# Notebook: a nanobody against a carbonic anhydrase from Nitrososphaerota

Target, a carbonic anhydrase (the sequence may be one domain of it): MFGTAISCMDGRIQEPIRRYITERFGLEHVDVITQPGIDGVLAGETTGGKSRIELIKCMLSISVNAHGSSTIVISGHYDCAGHPVSDEQHIHDIKKAVSRVKSWDGMSAIQVIGVWINKDWKVEVVA

Starting binder, a 122-residue nanobody: QVQLVESGGGSVQPGGSLRLSCVVSGYTSSVFNVGWFRQVPGKGLEWVSGIFTDDDYTYYADSVKGRFTISQDNAKNTVYLQMNSLKPEDTAMYYCAAESSDDDSNRRFSYWGKGTQVTVSS

Computed backbone of the complex, before any changes:
């Protein structure tokens, strides 16, 4: 069974996010979709965002349609070089990113969850 | 803090049209998505349509695509649902709801209006 992580490329958060998805949902495999500051990209807060969003859509379509993923976790994280904004702005962007992804075609039956990885590198559900 | 008031409901014959309005007031600067939901007696709540307030991106349930149009007038803090080619199965109580970044719950739509009734019958 596959889940999907949409997260920043930051190496510090890869294991926390993978572990959260596999343990919380009992999933064997996690597809990984990354870009720096991906929560800001999906929220529309990043330069060049349209082409980056189209790439994320393409990768997500493969995860959902070819691998059968039905659980998508979008994360932002503390001390993000790709989106250097306040914790509050990150949480705003994560909530908006979740709503945006849920608005895409084919996502009506898909669980989309937004999480914040805090200064202690722990996962907090925020959307 | 955020208040929503629907209006524009009423009775029409099949094939008719209605335009619903949702006035959003209070702490509106953090509202980023406004949606319409409907509830038929004896059935659950059904999402109908939504609009992202910053870029006017609109999206629709399959059951209403091509017949309903959501739009907004930011100067009036109002979201509209233009309902054309109405069918008896569109009969429901219609609610507008908002997502806000200032809401500290984990729920998407935390602010709801009281609803406006739409009845489609001959």
């Amino acid at each position: 069974m596959f889940g999907t992580a949409i997260s920043c490329m930051d190496g510090r958060i890869q294991e926390p996010i993978r572990r959260y998805i596999t343990e919380r949902f009992g999933l064997e495999h996690v597809d990984v979709i990354t870009q720096p500051g991906i929560d800001g990209v999906l929220a529309g807060e990043t330069t060049g965002g349209k082409s980056r969003i189209e790439l994320i859509k393409c990768m997500l379509s493969i995860s959902v349609n070819a691998h059968g993923s039905s659980t998508i976790v979008i994360s932002g994280h503390y001390d993000c070089a790709g989106h250097p904004v306040s914790d509050e702005q990150h949480i705003h962007d994560i909530k908006k990113a979740v709503s945006r992804v849920k608005s895409w075609d084919g996502m009506s039956a898909i669980q989309v969850i937004g999480v914040w990885i805090n200064k202690d590198w722990k996962v907090e559900v925020v959307a | 803090q955020v208040q929503l008031v629907e209006s524009g409901g009423g009775s029409v014959q099949p094939g008719g049209s209605l335009r619903l309005s949702c006035v959003v007031s209070g702490y509106t600067s953090s509202v980023f998505n406004v949606g319409w939901f409907r509830q038929v007696p004896g059935k659950g709540l059904e999402w109908v349509s939504g609009i992202f307030t910053d870029d006017d991106y609109t999206y629709y349930a399959d059951s209403v695509k091509g017949r309903f149009t959501i739009s907004q007038d930011n100067a009036k803090n109002t979201v509209y649902l233009q309902m054309n080619s109405l069918k008896p199965e569109d009969t429901a109580m219609y609610y507008c709801a908002a997502e806000s970044s200032d809401d500290d719950s984990n729920r998407r739509f935390s602010y709801w209006g009281k609803g406006t009734q739409v009845t489609v019958s001959s």

Carbonic anhydrases interconvert carbon dioxide and bicarbonate. The site on this one was mostly helical, with Ala43, His92, Lys95, Lys96, Ser99, Arg100 and Ser103 in helices and Gly44, Glu45, Trp104 and Asp105 in loops. Its character was strongly basic, with two lysines and an arginine close together and small serines between them.

The starting nanobody met this surface with all three of its binding loops. From CDR1, Phe32 lay against the target's Lys95 and Lys96. From CDR2, Phe52 covered Ser99, Arg100 and Ser103, while Asp54 and Asp55 supplied negative charge. CDR3 added polar contacts through Glu99, Ser101, Asp103 and Arg108.

Every gain or loss in binding below is a forecast from modelled structures; nothing here was measured. Residues are numbered sequentially along each chain, not by an antibody scheme. Each trial was compared with the incumbent, the best design so far, which at first was the starting nanobody.

## Trial 1: F52W, D55F, N106G

Three mutations were made together. In CDR2, Phe52 had covered the target's Ser99, Arg100 and Ser103, and Asp55 had formed a salt bridge with Arg100. In CDR3, Asn106 had rested on Val126.

In the event of F52W, D55F and N106G together, affinity for the target was predicted to decrease sharply. The incumbent stayed. The model gave no reliable placement for any of the three new residues, so the loss could not be assigned to one of them.

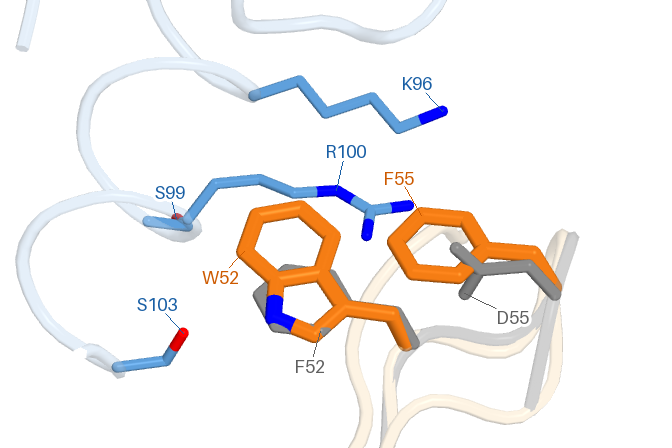
F52W and D55F laid onto the earlier design's pose, with the old side chains gray, the new ones orange, and the target's Lys96, Ser99, Arg100 and Ser103 blue. These views use one predicted model apiece and draw its polar contacts as dashes; the discussion ignores those that don't recur across predictions.

## Trial 2: R108A

Arg108, in CDR3, had hydrogen-bonded to the target's Ser99 and lain against Ser99 and Lys102.

When it came to R108A, predicted binding got worse, and the incumbent stayed. Ala108 had no dependable position in the model. Alanine's short, nonpolar side chain cannot hydrogen-bond, which probably cost the link to Ser99.

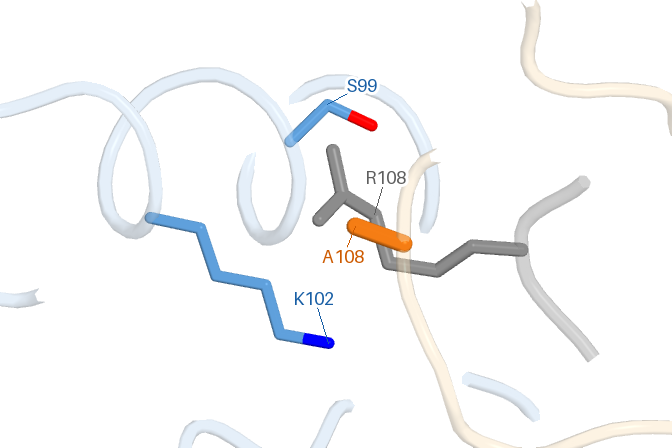
R108A, with the target's Ser99 and Lys102.

## Trial 3: F52D

This mutation replaced Phe52 alone, the CDR2 aromatic lying over the target's Ser99, Arg100 and Ser103.

Mutant: F52D; predicted classification: strongly affinity-reducing. The incumbent stayed. Asp52 could not be placed with confidence. The new negative charge faced a basic surface, yet it did not make up for the lost ring, which suggests that the bulk of Phe52 mattered more here than added charge.

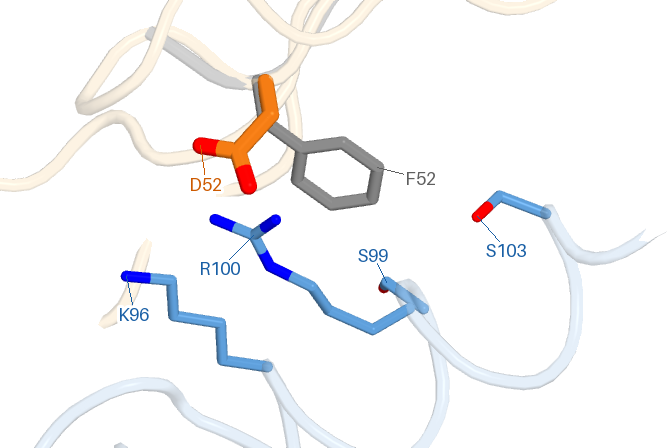
F52D laid onto the earlier design's pose, with the target's Lys96, Ser99, Arg100 and Ser103.

## Trial 4: D55E

Asp55, in CDR2, had made a salt bridge with the target's Arg100. The mutation kept the negative charge and lengthened the side chain.

In the event of D55E, affinity for the target was predicted to increase, and the mutant became the incumbent. Glu55 bridged both Lys96 and Arg100, and the binder's Tyr57 gained a hydrogen bond to Ser103. The longer acid probably reached a second basic residue.

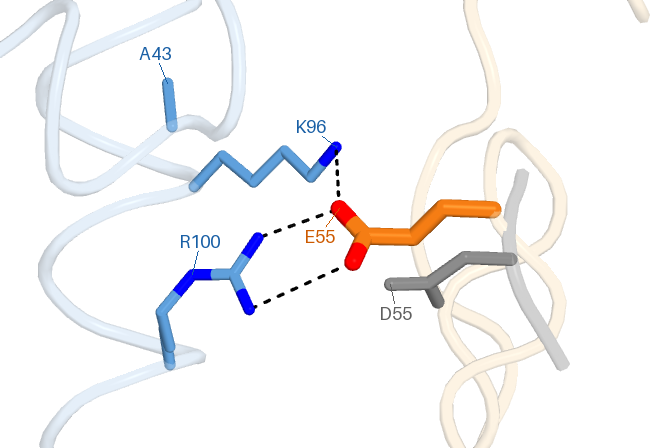
D55E, with the target's Ala43, Lys96 and Arg100.

## Trial 5: S30D

Ser30, in CDR1, had no steady contact with the target.

When it came to S30D, predicted binding stayed about where it was, and the incumbent was kept. Asp30 made no steady contact either, so the added charge was probably too remote to matter much.

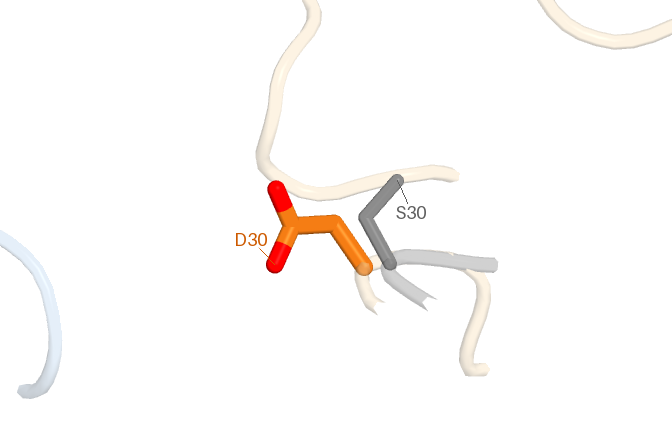
S30D, with no target residue close enough to be drawn.

## Trial 6: R108T

Arg108 still hydrogen-bonded to the target's Ser99 and lay along Ser99 and Lys102. Threonine is shorter and uncharged but, unlike alanine, keeps a polar group.

Mutant: R108T; predicted classification: affinity-reducing. The incumbent stayed. Thr108 touched only Lys102, and the contacts with Ser99 were gone, probably because the side chain was too short.

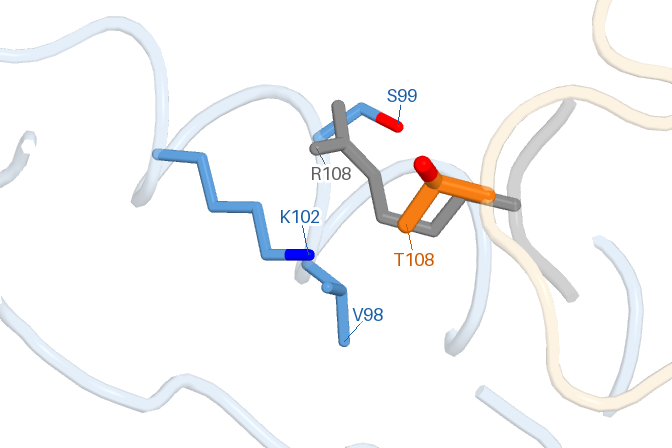
R108T, with the target's Val98, Ser99 and Lys102.

## Trial 7: F52L

In the incumbent carrying Glu55, Phe52 covered the target's Lys96, Ser99 and Arg100. Leucine kept the position greasy but removed the aromatic ring.

In the event of F52L, affinity for the target was predicted to decrease sharply, and the incumbent stayed. Leu52 had no trustworthy placement. Greasiness alone was apparently not enough; the size or aromaticity of phenylalanine seemed to be needed.

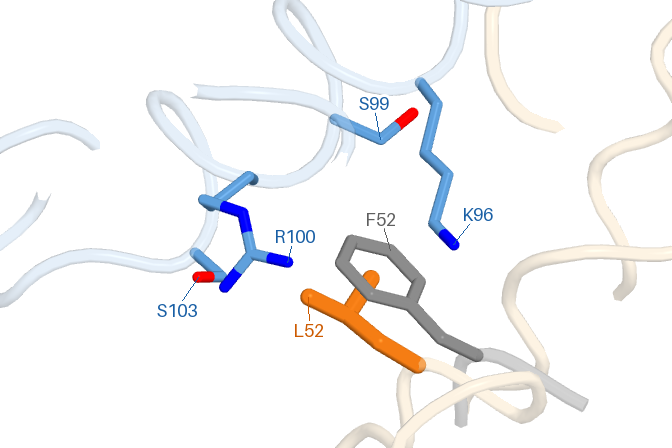
F52L, with the target's Lys96, Ser99, Arg100 and Ser103.

## Trial 8: F32Y

Phe32, in CDR1, lay against the target's His92, Lys95 and Lys96. Tyrosine adds one hydroxyl to the same ring.

When it came to F32Y, predicted binding got worse, and the incumbent stayed. Tyr32 kept all three neighbors, but Tyr57 of the binder lost its hydrogen bond to Ser103. The added polar group may have fitted poorly, though the contacts of residue 32 itself did not show why.

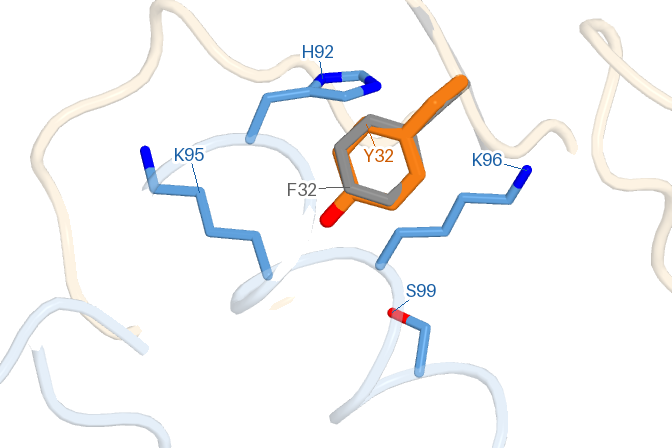
F32Y, with the target's His92, Lys95, Lys96 and Ser99.

## Trial 9: D103S

Asp103, in CDR3, had hydrogen-bonded to the target's Lys95 through its backbone, not its side chain.

Mutant: D103S; predicted classification: affinity-enhancing. It became the incumbent, now carrying D55E and D103S. Ser103 kept the backbone hydrogen bond, and the binder's Ser105 came to rest on Val126. The bond never depended on the acid, so a smaller side chain could probably be accommodated at no cost to it.

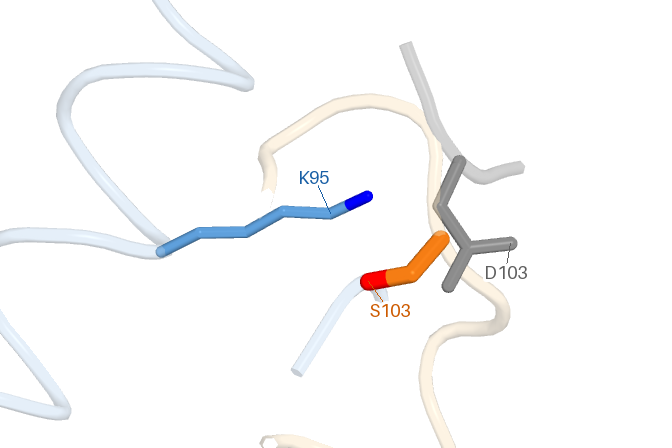
D103S, with the target's Lys95.

## Trial 10: S30D, R108P, S110A

Three mutations were made together. Ser30 had only brushed the target's His92, Arg108 had its hydrogen bond to Ser99 and its contacts with Ser99 and Lys102, and Ser110, also in CDR3, had no steady contact.

In the event of S30D, R108P and S110A together, affinity for the target was predicted to decrease, and the incumbent stayed. Asp30 still only grazed His92, while Pro108 and Ala110 had no steady contact. The loss of the Arg108 contacts may have contributed, but the set did not separate the three effects.

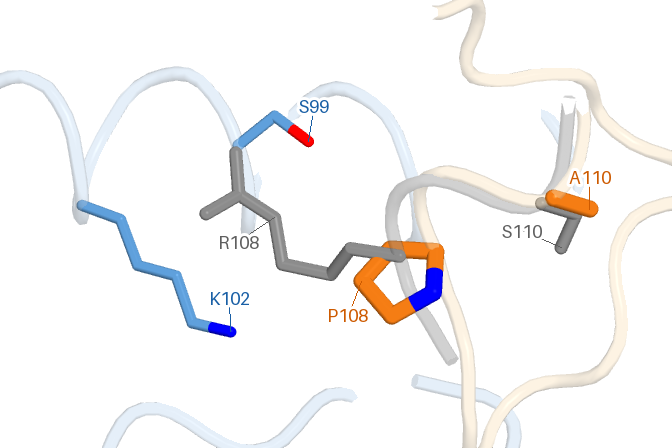
R108P and S110A, with the target's Ser99 and Lys102.

## Trial 11: E55T

Glu55, carried since trial 4, held salt bridges with the target's Lys96 and Arg100. Threonine has no charge.

When it came to E55T, predicted binding got far worse, and the incumbent stayed. Thr55 had no dependable position. Losing the negative charge opposite two basic residues was the likely reason.

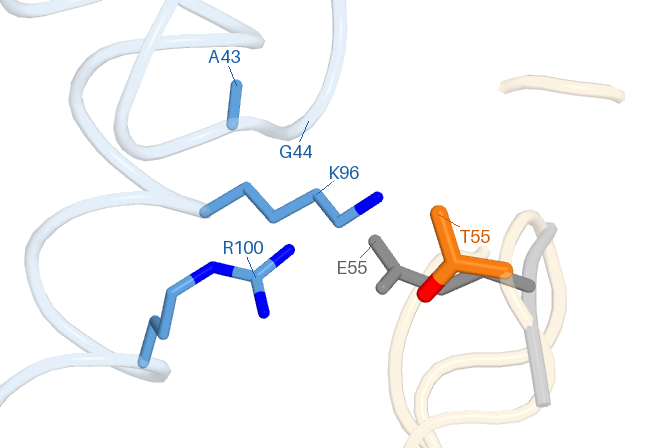
E55T laid onto the earlier design's pose, with the target's Ala43, Gly44, Lys96 and Arg100.

## Trial 12: F52S

Phe52 lay over the target's Lys96, Ser99 and Arg100. Serine is small and polar.

Mutant: F52S; predicted classification: strongly affinity-reducing. The incumbent stayed. Ser52 was not placed reliably, and it was probably too small to cover the surface that the ring had covered.

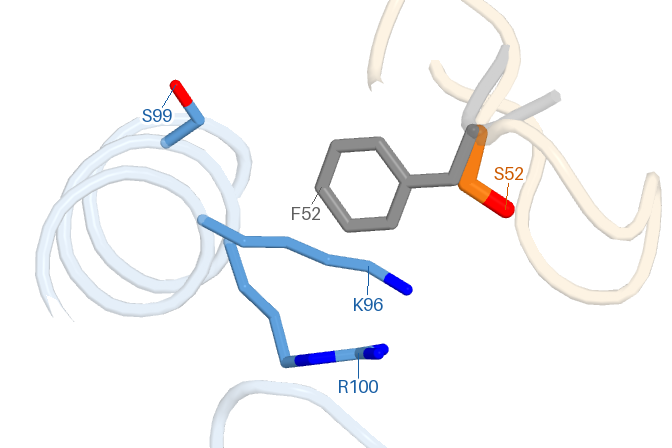
F52S laid onto the earlier design's pose, with the target's Lys96, Ser99 and Arg100.

## Trial 13: F52L

The mutation of trial 7 was repeated, this time with Ser103 present in the binder. Phe52 again covered the target's Lys96, Ser99 and Arg100.

In the event of F52L in this background, affinity was once more predicted to decrease sharply, and the incumbent stayed. Leu52 again lacked a confident placement. The D103S change had evidently not relaxed the demand for an aromatic ring.

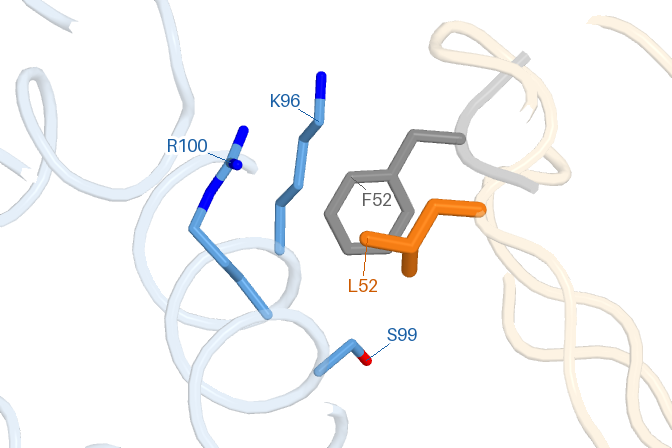
F52L, with the target's Lys96, Ser99 and Arg100.

## Trial 14: N33G, R108P, S110A

R108P and S110A returned, now with N33G in CDR1 instead of S30D. Asn33 had just reached the target's Ser99, Arg108 had its usual contacts with Ser99 and Lys102, and Ser110 touched nothing steadily.

When it came to N33G, R108P and S110A together, predicted binding got better, and the mutant became the incumbent. None of the three new residues made a steady contact, and Tyr57 of the binder lost its packing on Ser103, so the contacts did not explain the gain. Comparison with trial 10 hints that N33G helped, but no trial isolated it.

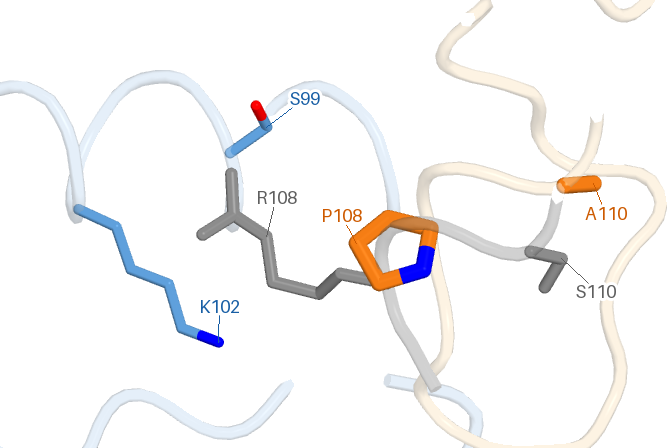
R108P and S110A, with the target's Ser99 and Lys102.

## Trial 15: S103Q

Ser103 of the binder, carried since trial 9, hydrogen-bonded to the target's Lys95 through its backbone.

Mutant: S103Q; predicted classification: affinity-reducing. The incumbent stayed. Gln103 kept the backbone hydrogen bond, so the listed contacts did not account for the loss. The longer side chain may simply have been too bulky.

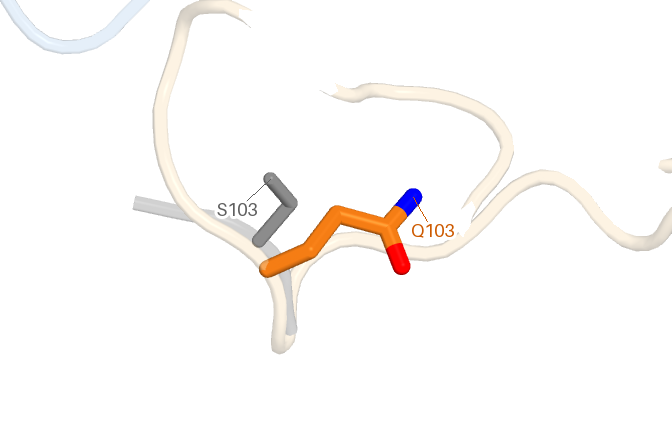
S103Q, with no target residue close enough to be drawn.

## Trial 16: S101K

Ser101, in CDR3, hydrogen-bonded to the target's His92, lay against it, and made a backbone hydrogen bond to Lys95.

In the event of S101K, affinity for the target was predicted to decrease sharply, and the incumbent stayed. Lys101 still lay against His92, but both hydrogen bonds were gone, and Phe32 lost its contact with His92. A positive charge so near Lys95 was probably repelled.

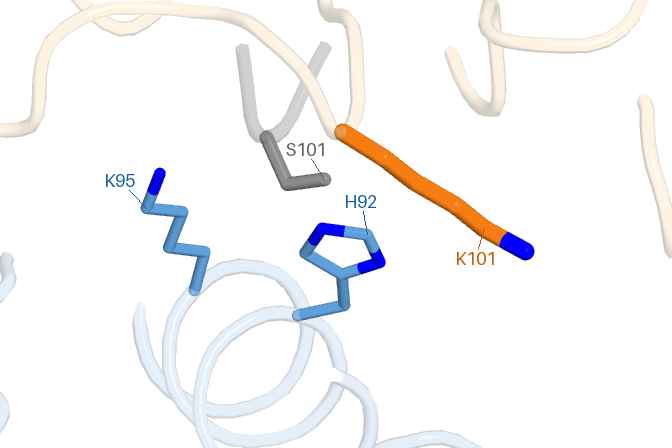
S101K, with the target's His92 and Lys95.

## The overall best

The design from trial 14 finished as the best. It differed from the start by N33G, D55E, D103S, R108P and S110A, and was predicted to bind far better, with moderate confidence in its modelled interface.

Final design: QVQLVESGGGSVQPGGSLRLSCVVSGYTSSVFGVGWFRQVPGKGLEWVSGIFTDEDYTYYADSVKGRFTISQDNAKNTVYLQMNSLKPEDTAMYYCAAESSDSDSNRPFAYWGKGTQVTVSS

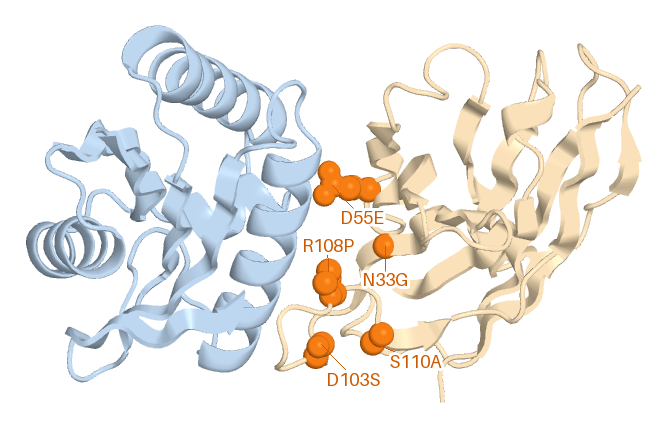
The whole final complex, with the target pale blue, the binder pale orange, and the side chains that differ from the start shown as orange spheres.

## What this target wants from a binder

The predictions favor a large aromatic side chain over the Lys96, Ser99 and Arg100 surface. Phenylalanine at position 52 filled that role, and aspartate, leucine and serine all failed there; tryptophan was tried only alongside other mutations. At position 32, phenylalanine was favored over tyrosine.

They also favor a long acid at position 55, where glutamate reached both Lys96 and Arg100. Aspartate did less well, and uncharged threonine was far worse.

In CDR3, position 101 favored a small polar serine near His92 and Lys95, and lysine there is best avoided. Position 103 favored a small side chain, with serine ahead of both aspartate and glutamine, while its backbone did the bonding.

Position 108 remains open. Alanine and threonine each cost predicted affinity, yet proline appeared in one set that lost and one that gained. Glycine at 33 and alanine at 110 likewise have no verdict of their own. Asp54, Tyr57, Tyr59, Lys65 and Glu99 also touched the target in the final model, but they were never varied, so their importance is untested.